A minibinder against a Streptomyces histone deacetylase

The surface that the binder covers is a row of target strands flanked by helices and loops. It offers backbone groups for hydrogen bonding, hydrophobic and aromatic side chains for packing, and a scattering of charges, mostly arginines. The target is a histone deacetylase from Streptomyces, possibly a single domain of it, and the binder has 63 residues.

Target sequence: MRAERLGRYLAACRDPAAPRASRAVVTAGTVYFATESRRWGGGRALCDPGAPGTVWARAYLLTAGQFSDIAAQEMYRTAGEDLDLSEVVARGRVEFGPGRYETVVCCGEPAGVPLLTFTAPWALGEVTLRPPAGAYLWQIAAGLREAGAWDDEEIVRYLATRPGAAGRWGVAELRGLIAGDFPKTG

Starting binder sequence: MIKLNGVEVDPDNVYVWLVDWRFGTRLPYRFVYKTKKGWKTIAAAFDDEDEAREFYQKLIEAA

Predicted structure:
């Protein structure tokens, strides 16, 4: 399901081939909920790689050209121009623009292959937290399930402790949310 | 070509891991629009279909 969403990004790349591999990963930092999404009716997921904690994710093995063309879609640029990733690898971080997903961070280099993600240029403490909507949390929970490394209780506890969700979403509420299947469109 | 450690390399021969912690909460949309130099296509990702629609309006106004 969530891997299908990556396929939509790849369809617009110069090379639309599927990722060579995927796997669950844990990186340093904190996922939090802030700003407002009209579609979802609550806070959006943001990442602060410098904050304490862990980020639970799925990593996809792509060429640097595929990564650049996905980045263009996140940053509202024309695909087909390669990003200069040397500074990201060397320094760990580059701000390509001011948007919430326009800073690229290197989260590590397992077996010499860098882990890259899109983040905001600001830190967790620089924005007002907003609780996420249930449908939004369900999407993230579905993706964590699909990644295959976490059971439902682990996912509930992870989401319940994210800034923006903590104190606003309880473990029992989240357990009920992710046990239910959200209605498909229509 | 990209530059890595002062050396230009072919980006099709360099691999990276894309780390996804958002899990499909954003979707790319494709926009096809006419400019003086012909038809163009751009893809951009949004959480919100209204944001995508507003982006499209700005593209056709600038074209």

All structures here are computed, and every effect on binding comes from a calculated interface score rather than an experiment. Each design is compared with the template, the best design so far, which is initially the starting binder. Edited positions always belong to the binder.

1. The edits L to A at position 18 and F to D at position 23 are predicted to be strongly deleterious, and no reliable complex emerges. In the template, binder L18 lies against target L62, F67, I70 and F118, and binder F23 against target A57, I140, G143 and L144. Alanine probably underfills one hydrophobic site while aspartate brings charge into the other, though their shares cannot be separated.

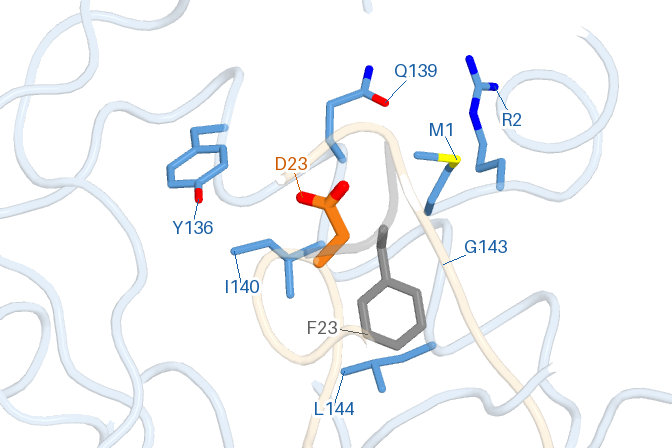
F to D at position 23 near target I140, G143 and L144, with the old side chain gray, the new one orange and target residues blue. Only one of the repeated predictions is pictured each time, with dashes for its possible hydrogen bonds; some don't hold up in repeat predictions, and the text doesn't count them.

2. With W to Y at position 21 and A to V at position 45, the design scores about level with the template, which is retained. The loop tyrosine keeps most of tryptophan's packing, including target V31, C47 and V55, and hydrogen bonds to target F118 and T119 in place of T117. Valine preserves the backbone bonds to target Q73 and Y76. Both edits appear to be accommodated.

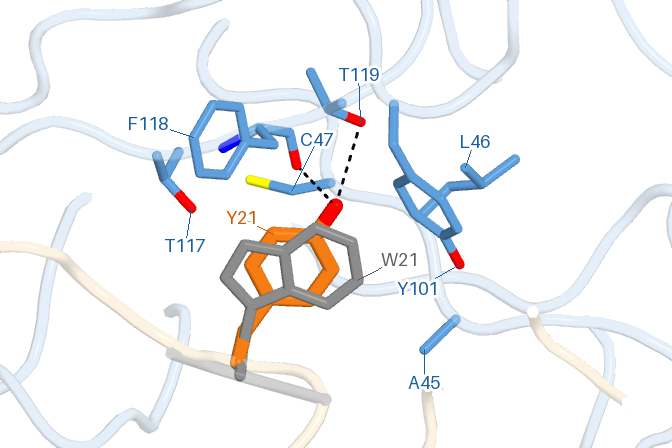
W to Y at position 21, with target C47, T117, F118 and T119.

3. A design combining A to V at position 45, D to Y at position 47 and E to G at position 51 is far inferior by the score. Its placement on the target is uncertain. Binder D47 and E51 both form salt bridges with target R44, which neither replacement can do. Since the valine was tolerated in design 2, suspicion falls on the lost acids.

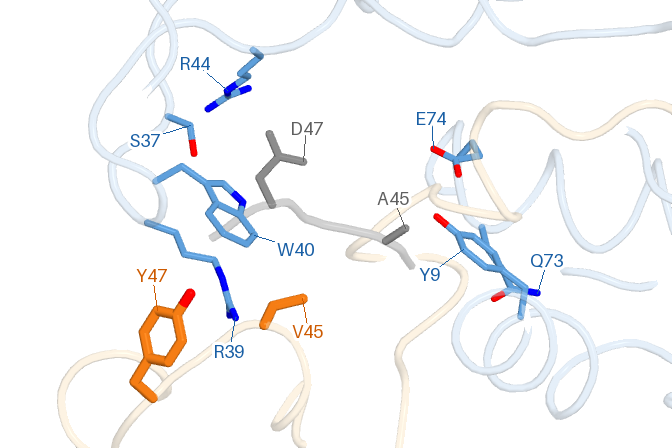
D to Y at position 47 and A to V at position 45, laid onto the template's pose, with target Y9, W40, R44 and Q73.

4. The pairing of V to I at position 16 with D to S at position 47 scores far below the template, without a dependable model of the complex. Binder V16, in the third strand, fits against target F67, P114 and L116, where an extra carbon might crowd. Serine cannot replace the salt bridge to target R44. Either could be responsible.

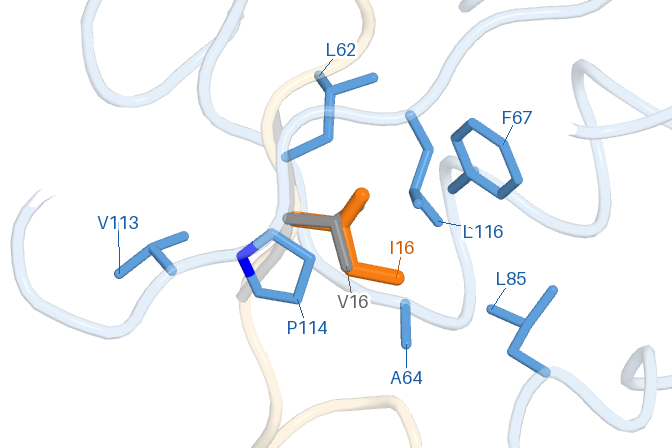
V to I at position 16, with target F67, P114 and L116.

5. Together, W to Y at position 21, R to N at position 22 and I to L at position 42 are predicted to be severely deleterious. The complex cannot be placed with confidence. The tyrosine was tolerated earlier, and binder I42 only grazes the target. The likeliest cause is the loss of binder R22, which pairs with target E74 and rests against Y101.

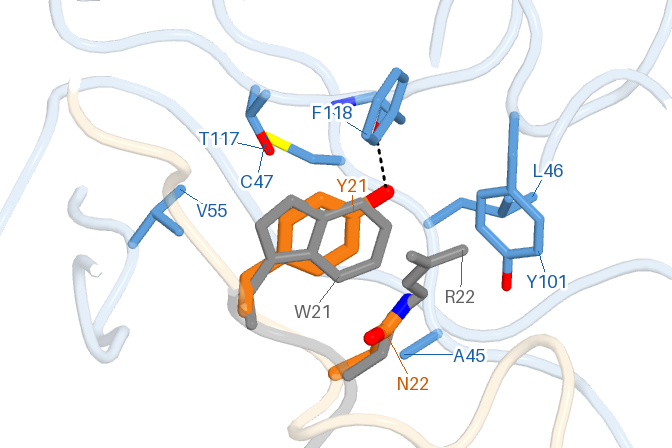
W to Y at position 21 and R to N at position 22, with target C47, Y101 and F118.

6. Editing D to Y at position 20, T to L at position 25 and D to P at position 48 gives a much inferior score and no trustworthy pose. In the template, these loop residues touch target R58, Y136 and R39, respectively. Bulkier side chains or proline's restricted backbone may distort the loops, but the contacts single out no cause.

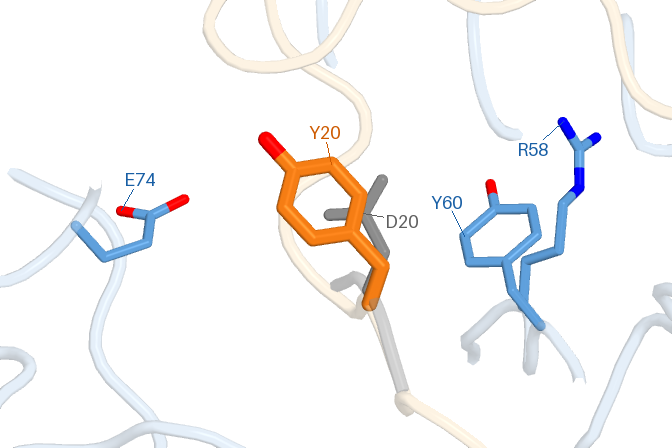
D to Y at position 20, with target R58, Y60 and E74.

7. The design with W to F at position 17 and A to G at position 45 scores far below the template, again with no assured pose. Binder W17 spreads across target A21, R23, L61, V113 and L115, a patch that phenylalanine would cover less fully. Glycine may loosen the binder's fifth strand where it bonds to target Q73.

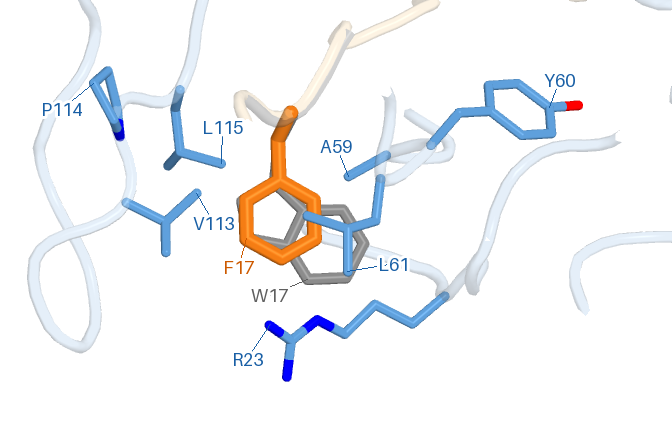
W to F at position 17, with target R23, L61, V113 and L115.

8. L to I at position 27 and D to Y at position 50 are jointly predicted to be beneficial, and this design becomes the template. Isoleucine still touches target R5 but leaves R8. Binder D50, in the helix, had no stable contact, whereas tyrosine lies against target R39, as aromatic rings often do with arginine. Binder D47 and E51 also gain salt bridges to target R100, so the benefit may be partly indirect.

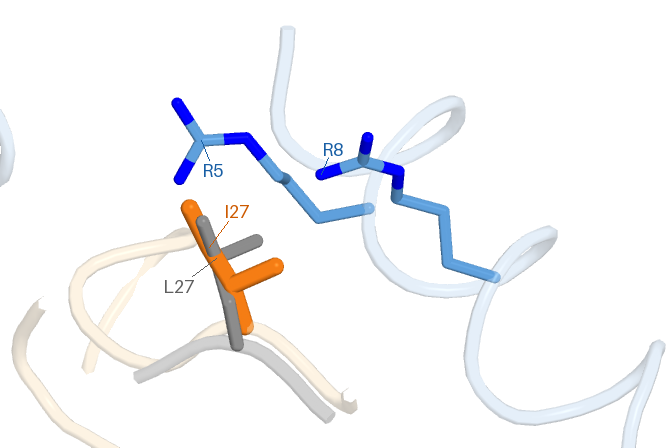
L to I at position 27, with target R5 and R8.

9. With R to Q at position 26 and F to W at position 46, the design is inferior by the score. Glutamine remains against target Y101 but gives up arginine's salt bridge to E74 and hydrogen bond to Y76. Tryptophan, despite its size, makes only marginal contact with target Y76, where phenylalanine packed. These losses apparently outweigh any relief from removing a positive charge near target R100.

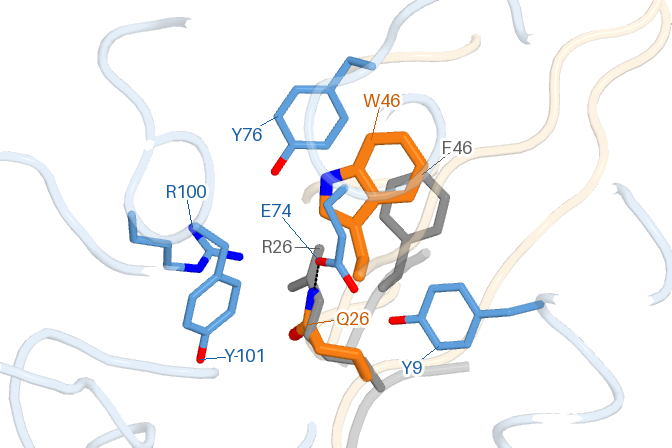
R to Q at position 26 and F to W at position 46, with target E74, Y76, R100 and Y101.

10. The edits V to A at position 14 and A to S at position 43 score above the template and are carried forward. Alanine keeps the backbone bond to target A64 while shedding valine's packing there. Serine's hydroxyl adds a hydrogen bond to the amide-bearing target Q73. The binder's N-terminal contacts also shift, away from target D82 and toward R20 and V113, so the new bond need not be the whole explanation.

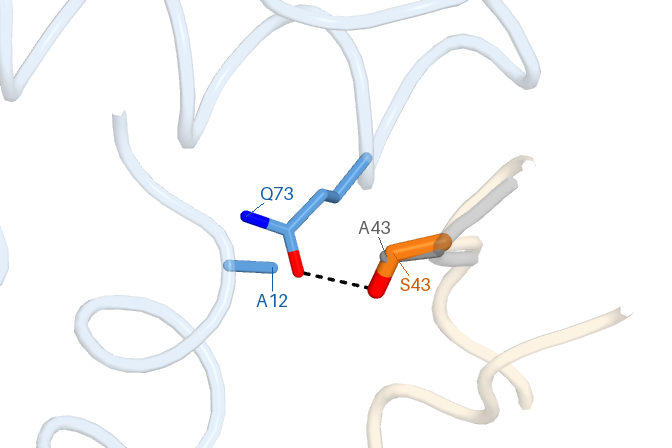
A to S at position 43, with target A12 and Q73.

11. Combining L to V at position 18, F to L at position 46 and D to N at position 47 is predicted to be highly deleterious, and leaves the binding mode unresolved. Valine has less reach toward target F67 and F118, leucine offers no ring to Y76, and asparagine lacks the charge that engages R44 and R100. Each looks conservative, yet each removes a feature that the template uses.

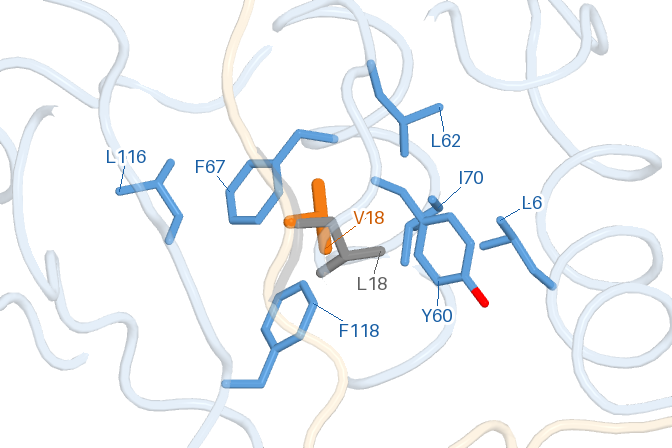
L to V at position 18, with target L62, F67, I70 and F118.

12. A design with A to S at position 14, R to L at position 22 and F to Y at position 46 scores below the template. Serine keeps the bond to target A64, and tyrosine still meets target Y76. Leucine packs against target A45 and Y101 but forfeits the salt bridge to E74, and binder R26 loses its bond to target Y76. As in design 5, the arginine's charge seems to matter.

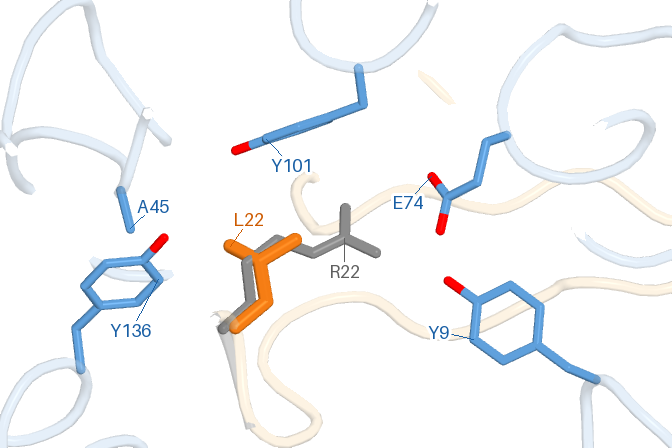
R to L at position 22, with target A45, E74 and Y101.

13. For A to K at position 45 with D to E at position 47, the score is greatly inferior. Lysine still touches target Y9, but the backbone bond to Q73, which alanine and valine both supported, disappears. Glutamate keeps target R44 and reaches Y136, yet loses R100. The longer side chains may fit poorly here, so preserving a charge is no guarantee.

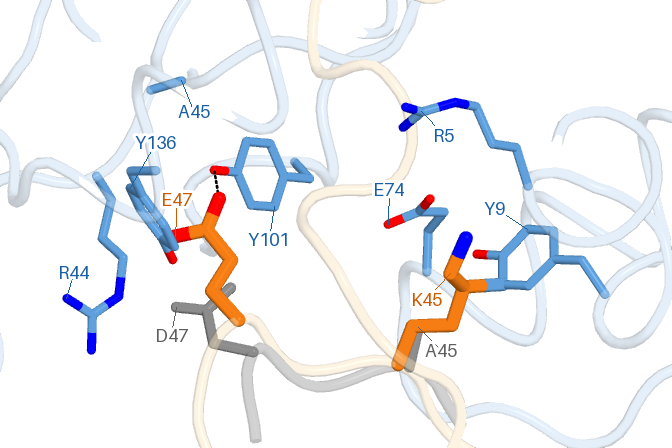
D to E at position 47 and A to K at position 45, with target Y9, R44, E74 and Y136.

14. D to N at position 20 and E to K at position 51 are together predicted to be deleterious. Asparagine retains the backbone bond to target R58 and adds packing with Y60. Lysine gives up the salt bridges to target R44 and R100 and finds no lasting partner. Charge reversal beside these arginines is the more plausible cause.

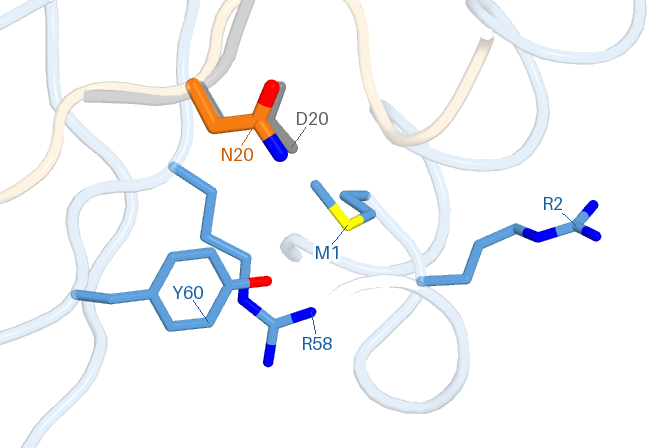
D to N at position 20, with target R58 and Y60.

15. With D to L at position 20, F to A at position 23 and I to Q at position 42, the design scores far below the template. Leucine keeps the bond to target R58, and glutamine trades packing for a hydrogen bond to the R77 backbone. Alanine touches target Y136 and Q139 but vacates the site formed by A57, I140, G143 and L144. Like design 1, this suggests that the site needs a large side chain.

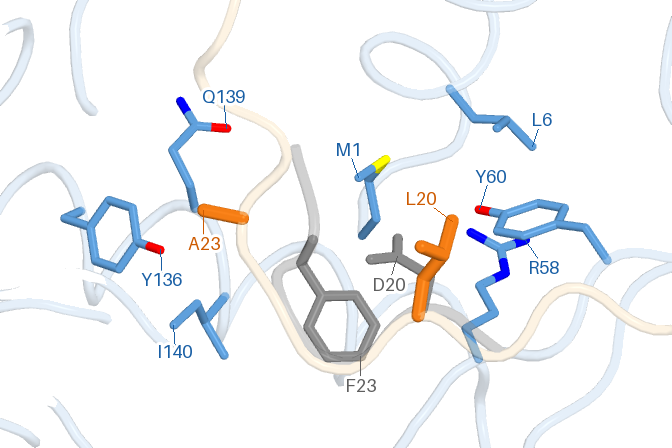
F to A at position 23 and D to L at position 20, with target R58, Y60, Q139 and I140.

16. The set of L to M at position 18, W to T at position 21 and F to Y at position 23 is superior by the score and supplies the new template. Flexible methionine preserves leucine's contacts. Threonine covers less surface than tryptophan but keeps the hydrogen bond to target T117. Tyrosine stays against target I140 and L144, reaches V31, and hydrogen bonds to Y158 and the W56 backbone. The smaller residue at 21 may make room for it, although no edit is tested alone.

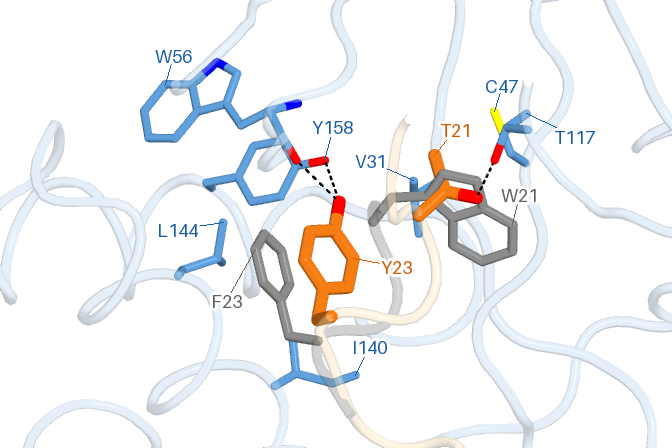
F to Y at position 23 and W to T at position 21, with target V31, W56, T117, I140 and Y158.

17. The edits G to Q at position 24, I to E at position 27 and E to D at position 51 are predicted to be strongly deleterious. Glutamine keeps the backbone bond to target R5, and glutamate gains a salt bridge to R8, but the shorter aspartate loses R100. Binder Y23 and T25 also lose packing with target W56 and Q139, perhaps because their loop depends on glycine's flexibility.

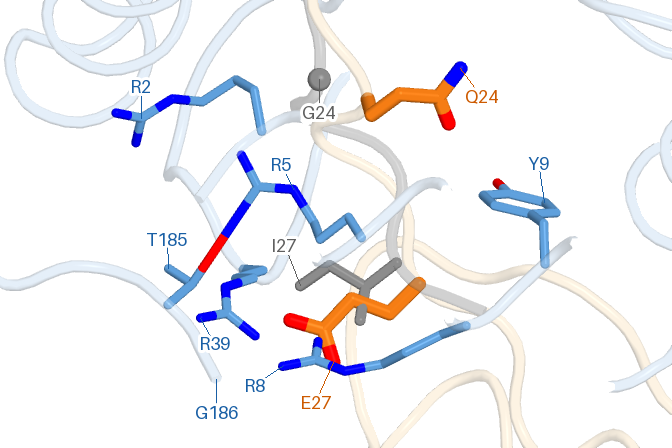
G to Q at position 24 and I to E at position 27, with target R2, R5 and R8.

Design 16 is the best overall. It accumulates the edits of designs 8, 10 and 16, scores far above the starting binder, and has a confidently predicted interface.

Final binder sequence: MIKLNGVEVDPDNAYVWMVDTRYGTRIPYRFVYKTKKGWKTISAAFDDEYEAREFYQKLIEAA

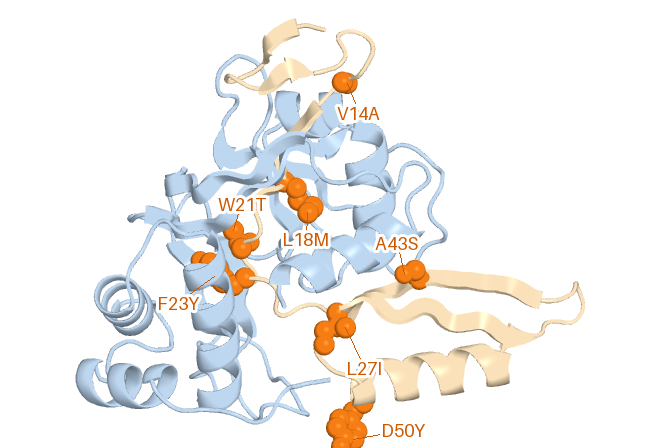
The whole final complex, with the target pale blue, the binder pale orange and side chains that differ from the start as orange spheres.

The predictions favor a binder whose segment from 14 to 20 pairs through its backbone with the target's strands and adjoining residues. It carries valine at 16, a broad tryptophan at 17, and leucine or methionine at 18 for the site around target F67 and F118. The following loop does best with an aromatic at 23, particularly tyrosine accompanied by threonine at 21, and with glycine at 24.

The favored charges complement their surroundings: arginines at binder positions 22 and 26 for target E74, and aspartate at 47 and glutamate at 51 for target R44 and R100. Nearby, the preferred design has serine at 43 and a small residue at 45 for target Q73, phenylalanine at 46 for Y76, and tyrosine at 50 for R39.

The predictions argue against shrinking the side chains at 17, 18 or 23, placing lysine at 45, removing the paired charges, or changing the length of the two acids. Because the edits all come in groups, these preferences are inferences, firmest where several designs agree, as at positions 23, 47 and 51.